# Helical minibinder design against a cupin domain

An exposed leucine and tryptophan, flanked by charged side chains and open backbone, pose a mixed chemical problem: a binder has to cover the greasy patch while supplying partners for the polar groups around it. This site belongs to the Cupin 2 conserved barrel domain-containing protein from Actinomycetes.

Target sequence: MTRPTVLRQTSIMAIEHYDLLSDEGWADASAEQISRVNLWNAGGVLADAPVDVERTLKGNVWVSSKVDTSFHLNGIRLAPSYSLPRRHSNLDGQVIVFGGQFTITWDEDGAEASRTIGPGEFWTITAGTPHVLTAGAEGVTFLETWSEPLANLEITWHETGWVHP

Starting 73-residue minibinder: GKTPKEKLKELLRALMRAIYESLVEKNRQAREKRQERKEGGDEEKIDAEIEDLNNMKYALIDEYLENAALLKQ

The two are predicted to dock like this:
């Protein structure tokens, strides 16, 4: 007798959830992932600068596979006290903290300024603004969001050869 | 002379360099299109052109990394 097509009756949940503070979905930034970012920004200021990707990012940066970048979002964790080198982007962005603390450091009229934010707080960082981001003593879990799709993001690094502590 | 393996590695490096130069050019073109958009160009047309450039960049990056993996063998 004819079997009904079970595949037509398979349901897919229309609503999914994810806890950014859980252990789910976190992957150490791979040399391939970092190489893709560097290649994406080929020809930018300092884009050709040597970076020891494995020493710089392995064990210090994790990316969430569960945060959907089609919403212009990226989910990131940084190791305790780790600093992303001074950089700026071509897009306006926000950094929204969900766990731990995050300190932004920037130049304000020739003087160093800084501010630390914790869970539920965020920074808006205007395109072209150089800054340094440093995780607190417990590390940090945050979302980055951008004014345009991540495919249009260009990062300009102001330092070369940076290595994690 | 060079061994066949050494010749292959030289070819892979040359291909990777050419791919890298193509990525630089795609980025230059994309920046030009974003500037046209800012200056009042046809947003829908320009956004489609940028998407095409981005798709070409994804393919070039895949090819670069495939060649890089072969170079390590």
């Amino acid at each position: 007798m004819t079997r009904p097509t079970v595949l037509r009756q398979t349901s897919i949940m229309a609503i999914e959830h994810y806890d950014l503070l859980s252990d789910e979905g976190w992957a150490d930034a791979s040399a391939e992932q970092i190489s893709r970012v560097n290649l994406w920004n080929a020809g930018g200021v300092l884009a050709d600068a040597p970076v020891d990707v494995e020493r710089t990012l392995k064990g210090n940066v994790w990316v969430s596979s569960k945060v959907d970048t089609s919403f212009h979002l990226n989910g990131i964790r940084l190791a305790p006290s780790y600093s992303l080198p001074r950089r700026h982007s071509n897009l306006d962005g926000q950094v929204i903290v969900f766990g731990g603390q995050f300190t932004i450091t920037w130049d304000e009229d020739g003087a160093e300024a800084s501010r630390t934010i914790g869970p539920g707080e965020f920074w808006t960082i205007t395109a072209g603004t150089p800054h340094v981001l440093t995780a607190g003593a417990e590390g940090v879990t945050f979302l980055e969001t951008w004014s345009e799709p991540l495919a249009n993001l260009e990062i300009t690094w102001h330092e070369t050869g940076w290595v994690h502590p | 002379g060079k061994t066949p393996k050494e010749k292959l590695k030289e070819l892979l490096r040359a291909l990777m360099r050419a791919i890298y130069e193509s990525l630089v050019e795609k980025n230059r073109q994309a920046r030009e299109k974003r500037q046209e958009r800012k200056e009042g160009g046809d947003e829908e047309k320009i956004d489609a052109e940028i998407e095409d450039l981005n798709n070409m960049k994804y393919a070039l990056i895949d090819e670069y990394l495939e060649n890089a993996a072969l170079l390590k063998q």

All structures and binding outcomes here were computed by a model, and none was measured.

The starting binder laid two helices across target Leu39 and Trp40, with salt bridges to target Arg36 and Glu154 on either side. Each variant was made from the best design so far and compared with it. Target residues are identified as such, and all others belong to the binder.

## 1. Tyr20Arg and Leu65Ile

The variant with Tyr20Arg and Leu65Ile came out far behind in the prediction. Tyr20 on helix 1 had rested against target Leu39 and Ala42, and Leu65 on helix 2 against target Arg36 and Leu39. The variant could not be placed reliably, but a charge beside nonpolar residues or altered branching at position 65 may have spoiled the fit.

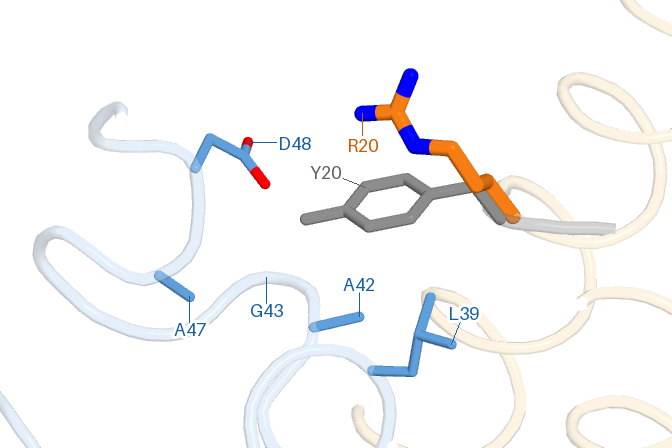
Tyr20Arg laid onto the earlier pose, with the old side chain gray, the new one orange, and target Leu39, Ala42 and Gly43 blue. Dashes in these pictures mark polar contacts in a single prediction; the text follows the consensus of the predictions, so the two can differ.

## 2. Asn54Ala and Lys57Phe

Asn54Ala with Lys57Phe had a strongly negative predicted effect. Both original helix 2 residues had lain against target Trp40, with Asn54 hydrogen-bonding to target Asn152 and Lys57 to the backbone of target Trp40. Neither new side chain can make such bonds, which may explain why no dependable binding mode emerged.

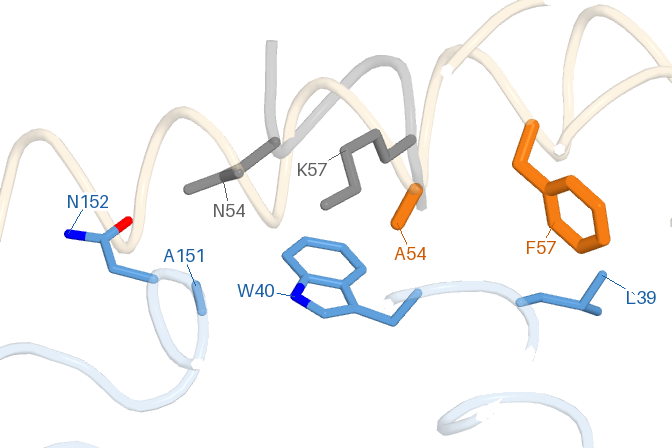
Asn54Ala and Lys57Phe laid onto the earlier pose near target Trp40 and Asn152.

## 3. Asn27Tyr and Ile61Leu

Asn27Tyr and Ile61Leu gave a much poorer predicted binder. Asn27 on helix 1 had hydrogen-bonded to the backbone of target Trp40 and Ala42, while Ile61 on helix 2 covered target Arg36, Leu39 and Trp40. The new contacts were uncertain, though tyrosine was plausibly too large to replace a short amide so near the target backbone.

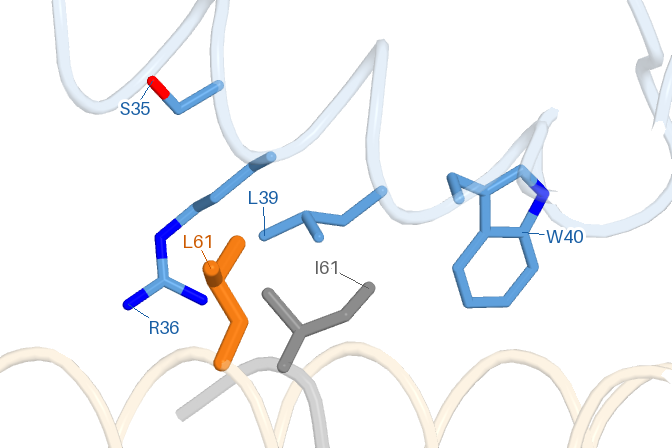
Ile61Leu laid onto the earlier pose beside target Arg36, Leu39 and Trp40.

## 4. Asn27His and Asp62Asn

With Asn27His and Asp62Asn, the design fell far behind in the prediction. Its placement was unresolved. Histidine may not have reproduced the backbone hydrogen bonds of Asn27, and neutralizing Asp62 on helix 2 removed the charge needed for its salt bridge to target Arg36.

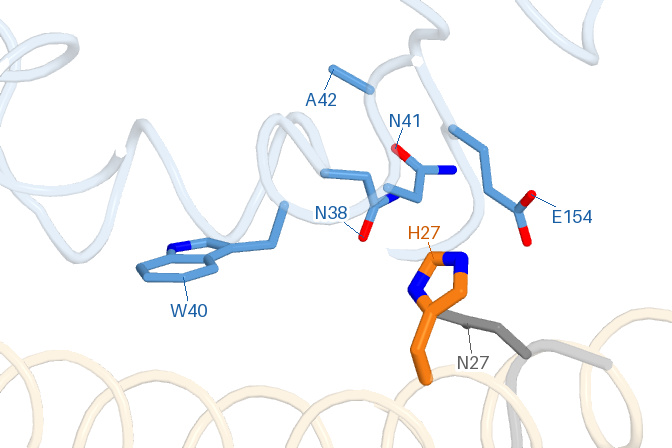
Asn27His with target Trp40, Asn41, Ala42 and Glu154.

## 5. Leu23Met and Arg34Ala

The predicted effect of Leu23Met plus Arg34Ala was large and negative. On helix 1, Leu23 had contacted target Leu39, and Arg34 had formed a salt bridge with target Glu154. Losing that charge pair was a plausible cause, but no trustworthy complex emerged and the methionine may also have contributed.

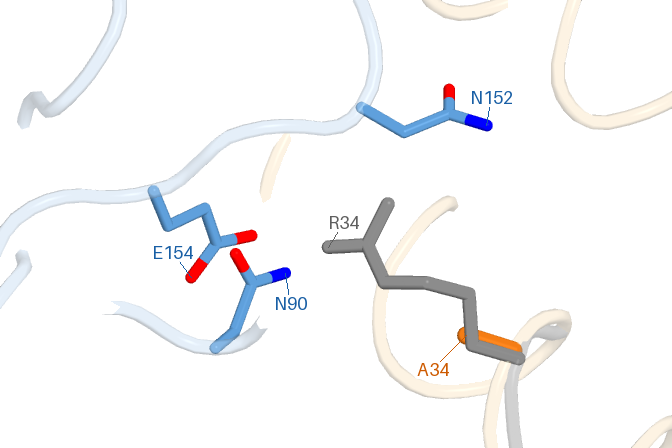
Arg34Ala laid onto the earlier pose near target Asn90, Asn152 and Glu154.

## 6. Tyr20Ile and Arg31Met

Combining Tyr20Ile with Arg31Met produced a far poorer predicted binder. The model found no convincing arrangement for it. Methionine could not keep the salt bridge from Arg31 on helix 1 to target Glu154, and the shorter, branched isoleucine may have covered target Leu39 and Ala42 less well than tyrosine.

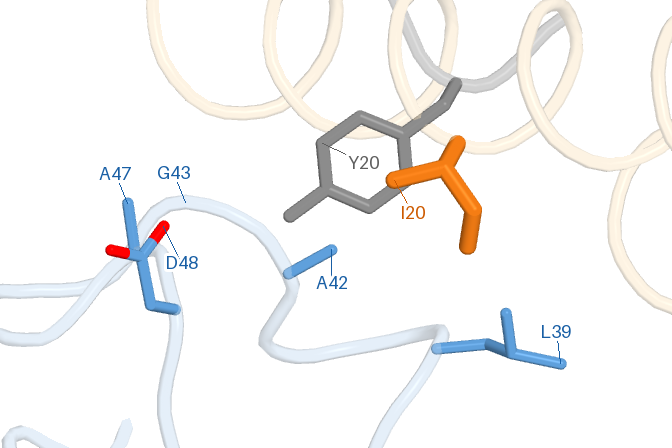
Tyr20Ile with target Leu39, Ala42 and Gly43.

## 7. Lys57Glu and Leu65Met

Lys57Glu and Leu65Met left the variant far behind in the prediction. Glutamate cannot donate a hydrogen bond as lysine does, so the link to the backbone of target Trp40 was probably lost. With no reliable pose, it was unclear whether Met65 could replace leucine against target Arg36 and Leu39.

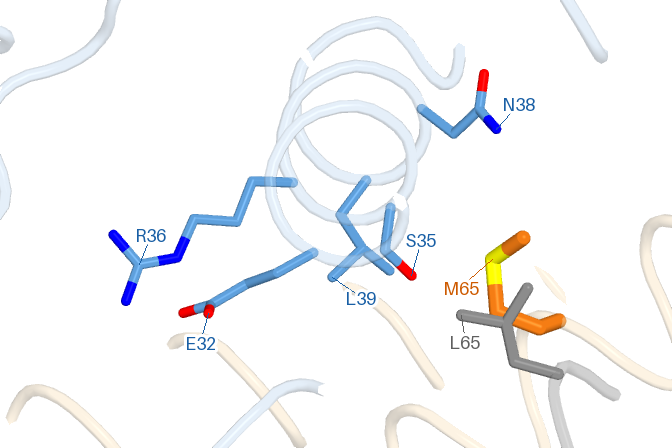
Leu65Met with target Glu32, Arg36 and Leu39.

## 8. Arg31Asn and Lys57Glu

Pairing Arg31Asn with Lys57Glu had a sharply negative predicted effect. The mutations removed the side chains that had bonded to target Glu154 and the backbone of target Trp40, and the binding geometry became uncertain. A second setback with Lys57Glu cast suspicion on it without isolating it.

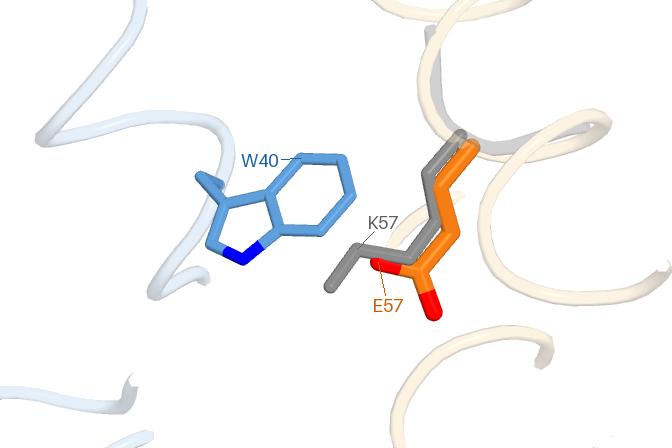
Lys57Glu laid onto the earlier pose beside target Trp40.

## 9. Leu23Val and Ala30Lys

The variant with Leu23Val and Ala30Lys came out ahead in the prediction and became the best design so far. On helix 1, the smaller Val23 sat against target Ala42, whereas leucine had met target Leu39. Ala30 had lacked a lasting contact, but the long Lys30 reached the backbone of target Ala151 with a hydrogen bond. Arg34 also switched its salt bridge from target Glu154 to target Glu148. Either the repacking or the added bond could have helped.

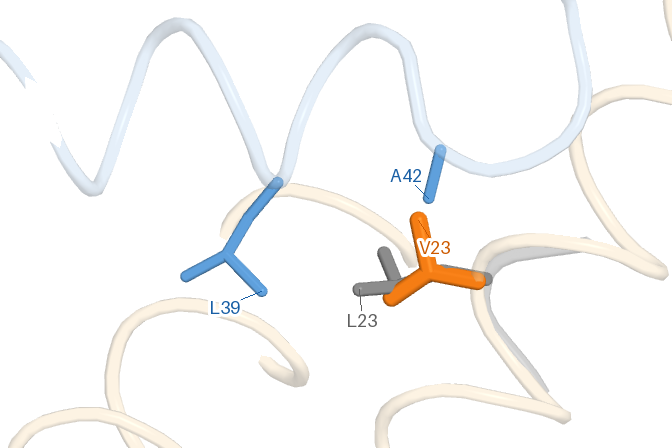
Leu23Val with target Leu39 and Ala42.

## 10. Lys57Tyr and Tyr58Trp

Lys57Tyr with Tyr58Trp made a much poorer predicted binder. The original helix 2 neighbors had both leaned on target Trp40, and the lysine had also bonded to its backbone. Bulkier rings may have crowded that spot, although the variant's position was too uncertain to tell.

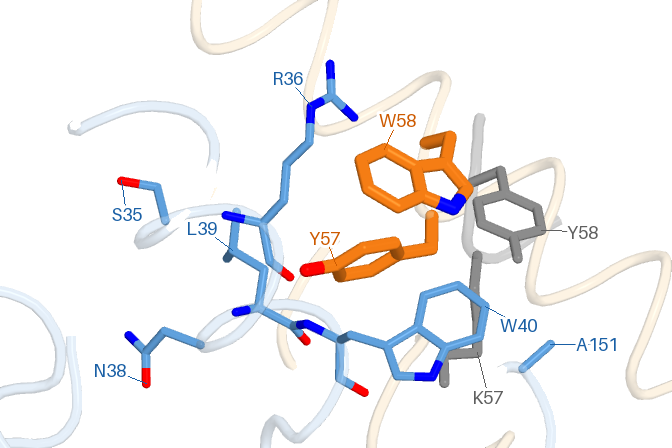
Lys57Tyr and Tyr58Trp laid onto the earlier pose near target Arg36, Leu39 and Trp40.

## 11. Tyr20His and Lys57Val

For Tyr20His and Lys57Val, the predicted effect was strongly negative. In the best design so far, Tyr20 touched target Leu39, Ala42 and His164, hydrogen-bonding to the last. No credible pose was obtained. Histidine offers less nonpolar surface, and valine lacks the amine that bonded to target Trp40, so either could have been responsible.

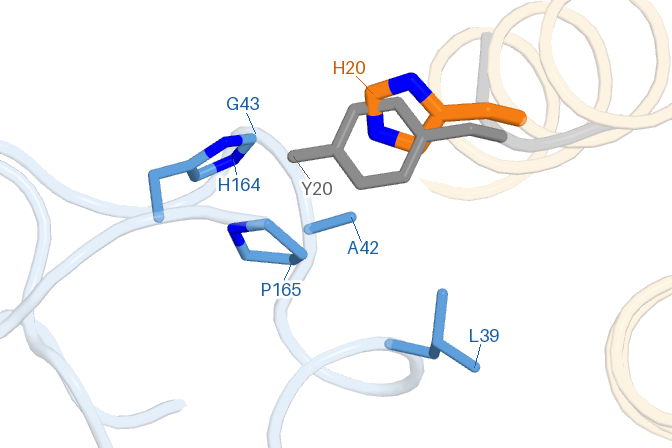
Tyr20His laid onto the earlier pose near target Leu39, Ala42 and His164.

## 12. Tyr20Met and Asn55Trp

Tyr20Met and Asn55Trp gave a better predicted binder, and both were carried forward. Met20 kept contact with target Leu39 and exchanged target Ala42 and His164 for target Trp162, perhaps because a flexible nonpolar chain fitted well between those hydrophobic residues. Position 55 on helix 2 had no consistent target contact before or after, though an indirect contribution remained possible.

The binder also shifted. Asn27 settled against target Glu154, and Arg34 gained packing and a hydrogen bond with target Asn152, while Lys30 lost its bond to target Ala151.

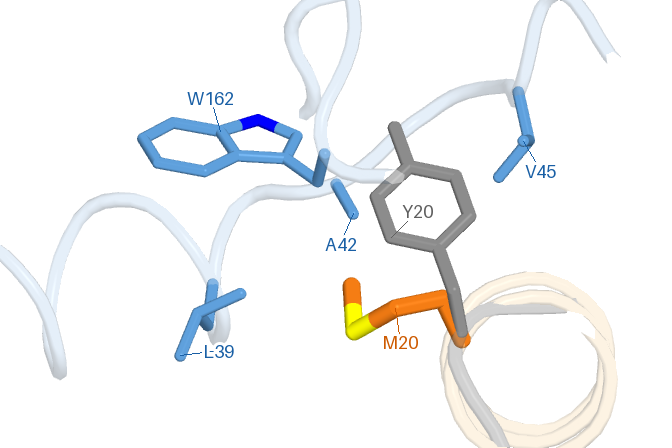
Tyr20Met with target Leu39, Ala42 and Trp162, the old binder laid onto the new pose.

## 13. Arg34Tyr and Tyr64Glu

Arg34Tyr plus Tyr64Glu landed far behind in the prediction. Arg34 had engaged target Asn152 and was again paired with target Glu154. Tyr64 on helix 2 had covered target Leu39 and hydrogen-bonded to the backbone of target Trp162. The variant could not be positioned with confidence, possibly because it removed a useful charge and put another beside a hydrophobic patch.

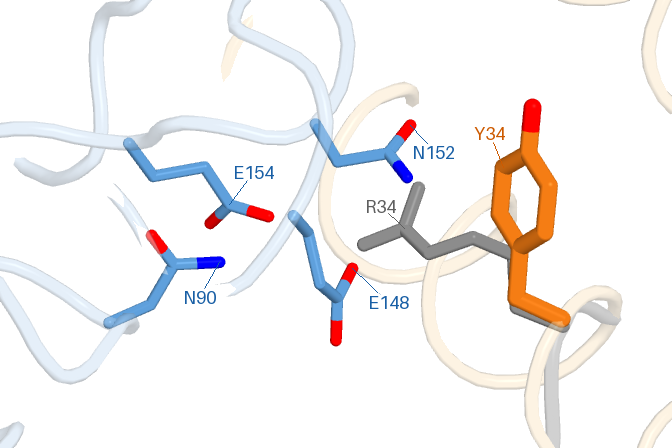
Arg34Tyr laid onto the earlier pose near target Glu148, Asn152 and Glu154.

## 14. Tyr58Glu and Asn67Tyr

The predicted effect of Tyr58Glu with Asn67Tyr was positive, making this the best design so far. Tyr58 had rested on target Trp40, which Glu58 only grazed. Position 67, also on helix 2, made no persistent target contact with either side chain. The contacts did not explain the gain.

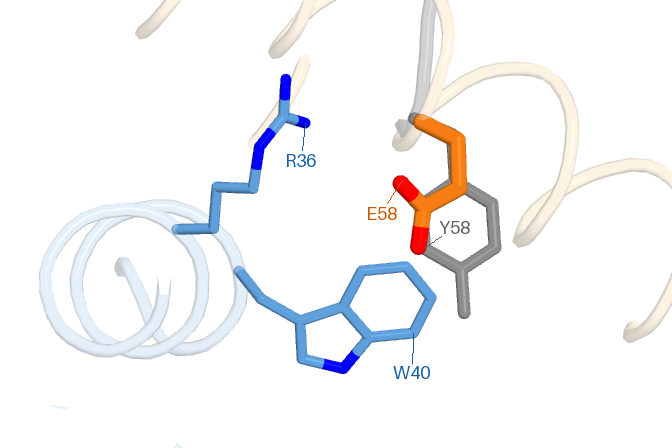
Tyr58Glu with target Arg36 and Trp40.

## 15. Arg31Lys and Lys57Leu

Arg31Lys and Lys57Leu yielded a far poorer predicted binder. Lys31 kept the charge but lost the salt bridge, only brushing target Gly44, Val45 and Glu154. Leu57 still lay against target Trp40 without the backbone hydrogen bond. The binder moved, gaining bonds to the backbone of target Leu39 and Ala151 but losing packing on target Gly44, Trp162 and Val163. Retaining only the charge or the packing of the original residues was apparently not enough.

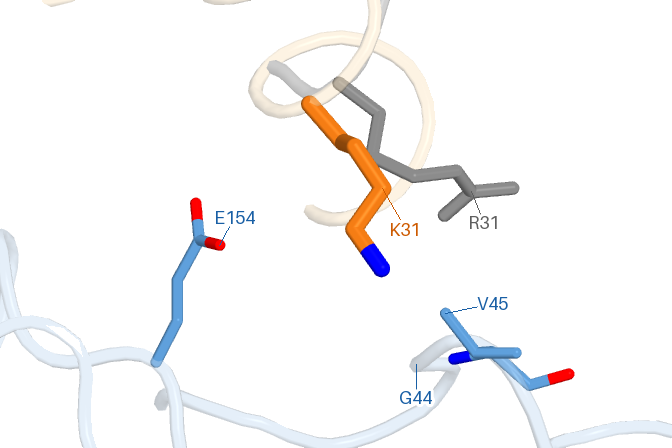
Arg31Lys with target Gly44, Val45 and Glu154, the old binder laid onto the new pose.

## 16. Arg13Lys and Arg34Gln

The prediction put Arg13Lys with Arg34Gln far behind. Arg13 on helix 1 had lain along target Val163 and Pro165 and hydrogen-bonded to the backbone of target His164 and Pro165, whereas Lys13 held no stable contact. Gln34 lost the salt bridge to target Glu154 and scarcely reached target Asn152, and Met20 parted from target Trp162. Arginine's broad hydrogen-bonding group may have mattered at both mutated positions.

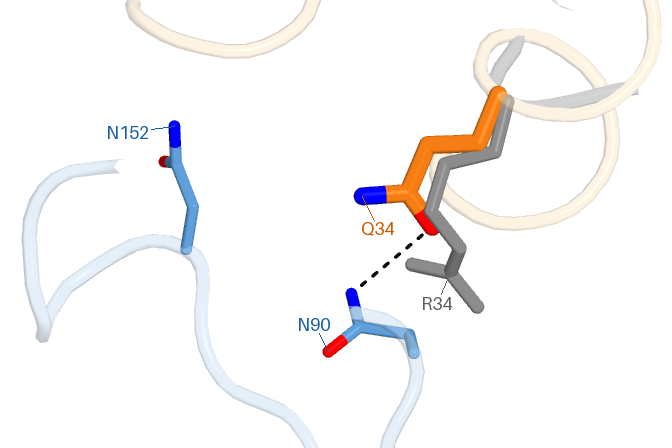
Arg34Gln with target Asn90 and Asn152, the old binder laid onto the new pose.

## 17. Arg13Met and Lys30Trp

Together, Arg13Met and Lys30Trp had a large negative predicted effect. The new contacts could not be established. Methionine cannot supply the hydrogen bonds of Arg13, and tryptophan may have been too bulky where Lys30 had only skimmed target Trp40 and Ala151.

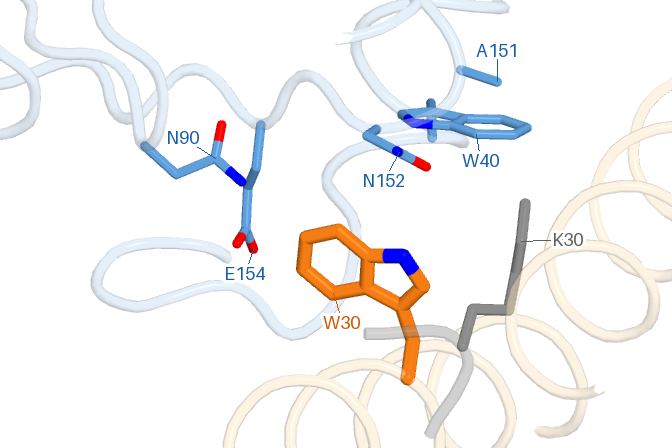
Lys30Trp with target Trp40, Ala151 and Asn152.

## 18. Arg13Lys and Arg17Tyr

The variant carrying Arg13Lys and Arg17Tyr was a much poorer predicted binder. Lys13 again failed to hold the target's C-terminal residues. Nearby on helix 1, Arg17 had lightly touched target Val163, while Tyr17 settled on target Ala49 and Pro50. The binder shifted, pairing Glu58 with target Arg36 and Leu65 with target Glu32, but separating Val24 from target Gly44 and Asn27 from target Glu154. The new contacts seemingly did not make up for those lost.

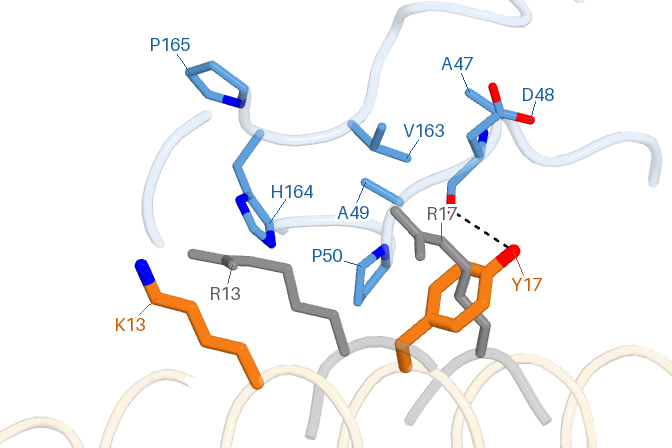
Arg13Lys and Arg17Tyr with target Ala49, Pro50, Val163, His164 and Pro165.

## The resulting design and what the target wants

Variant 14 was the best overall and came out far ahead of the start in the prediction. It carried Tyr20Met, Leu23Val, Ala30Lys, Asn55Trp, Tyr58Glu and Asn67Tyr.

Final sequence: GKTPKEKLKELLRALMRAIMESVVEKNRQKREKRQERKEGGDEEKIDAEIEDLNWMKEALIDEYLEYAALLKQ

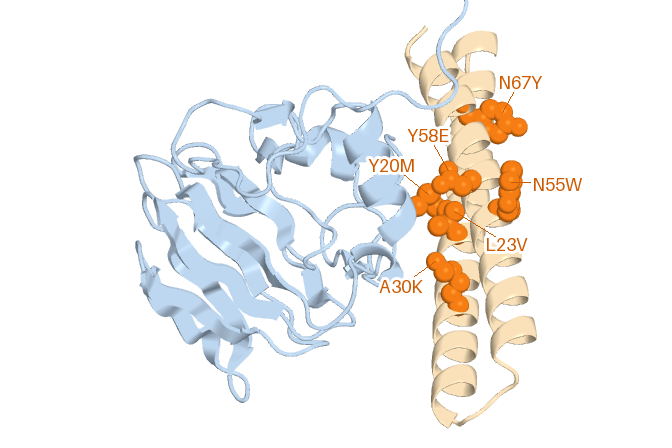
The final complex, with the target pale blue, the binder pale orange, and side chains that differ from the start as orange spheres.

Because mutations came in pairs, preferences at single positions are inferences. The predictions favored nonpolar cover for target Leu39 from Met20, Ile61, Tyr64 and Leu65, with Asn54, Lys57 and Ile61 against target Trp40. The compact Val24 fitted the target loop from Ala42 to Gly44, while Met16 and Met20 extended the packing to target Val163 and Trp162.

Around that center, they favored polar side chains of suitable shape and reach. These were a short amide at position 27 and lysine at 57 for the backbone around target Trp40, arginine at 13 for the target's C-terminal backbone, arginines at 31 and 34 for target Glu154, and an acid at 62 for target Arg36.

Positions 20, 23, 30 and 58 accepted some changes, though not every one tried. The predictions argued against replacing Arg13, Asn27, Arg31, Arg34 or Lys57: every variant that did so fell far behind, even when lysine preserved an arginine's charge.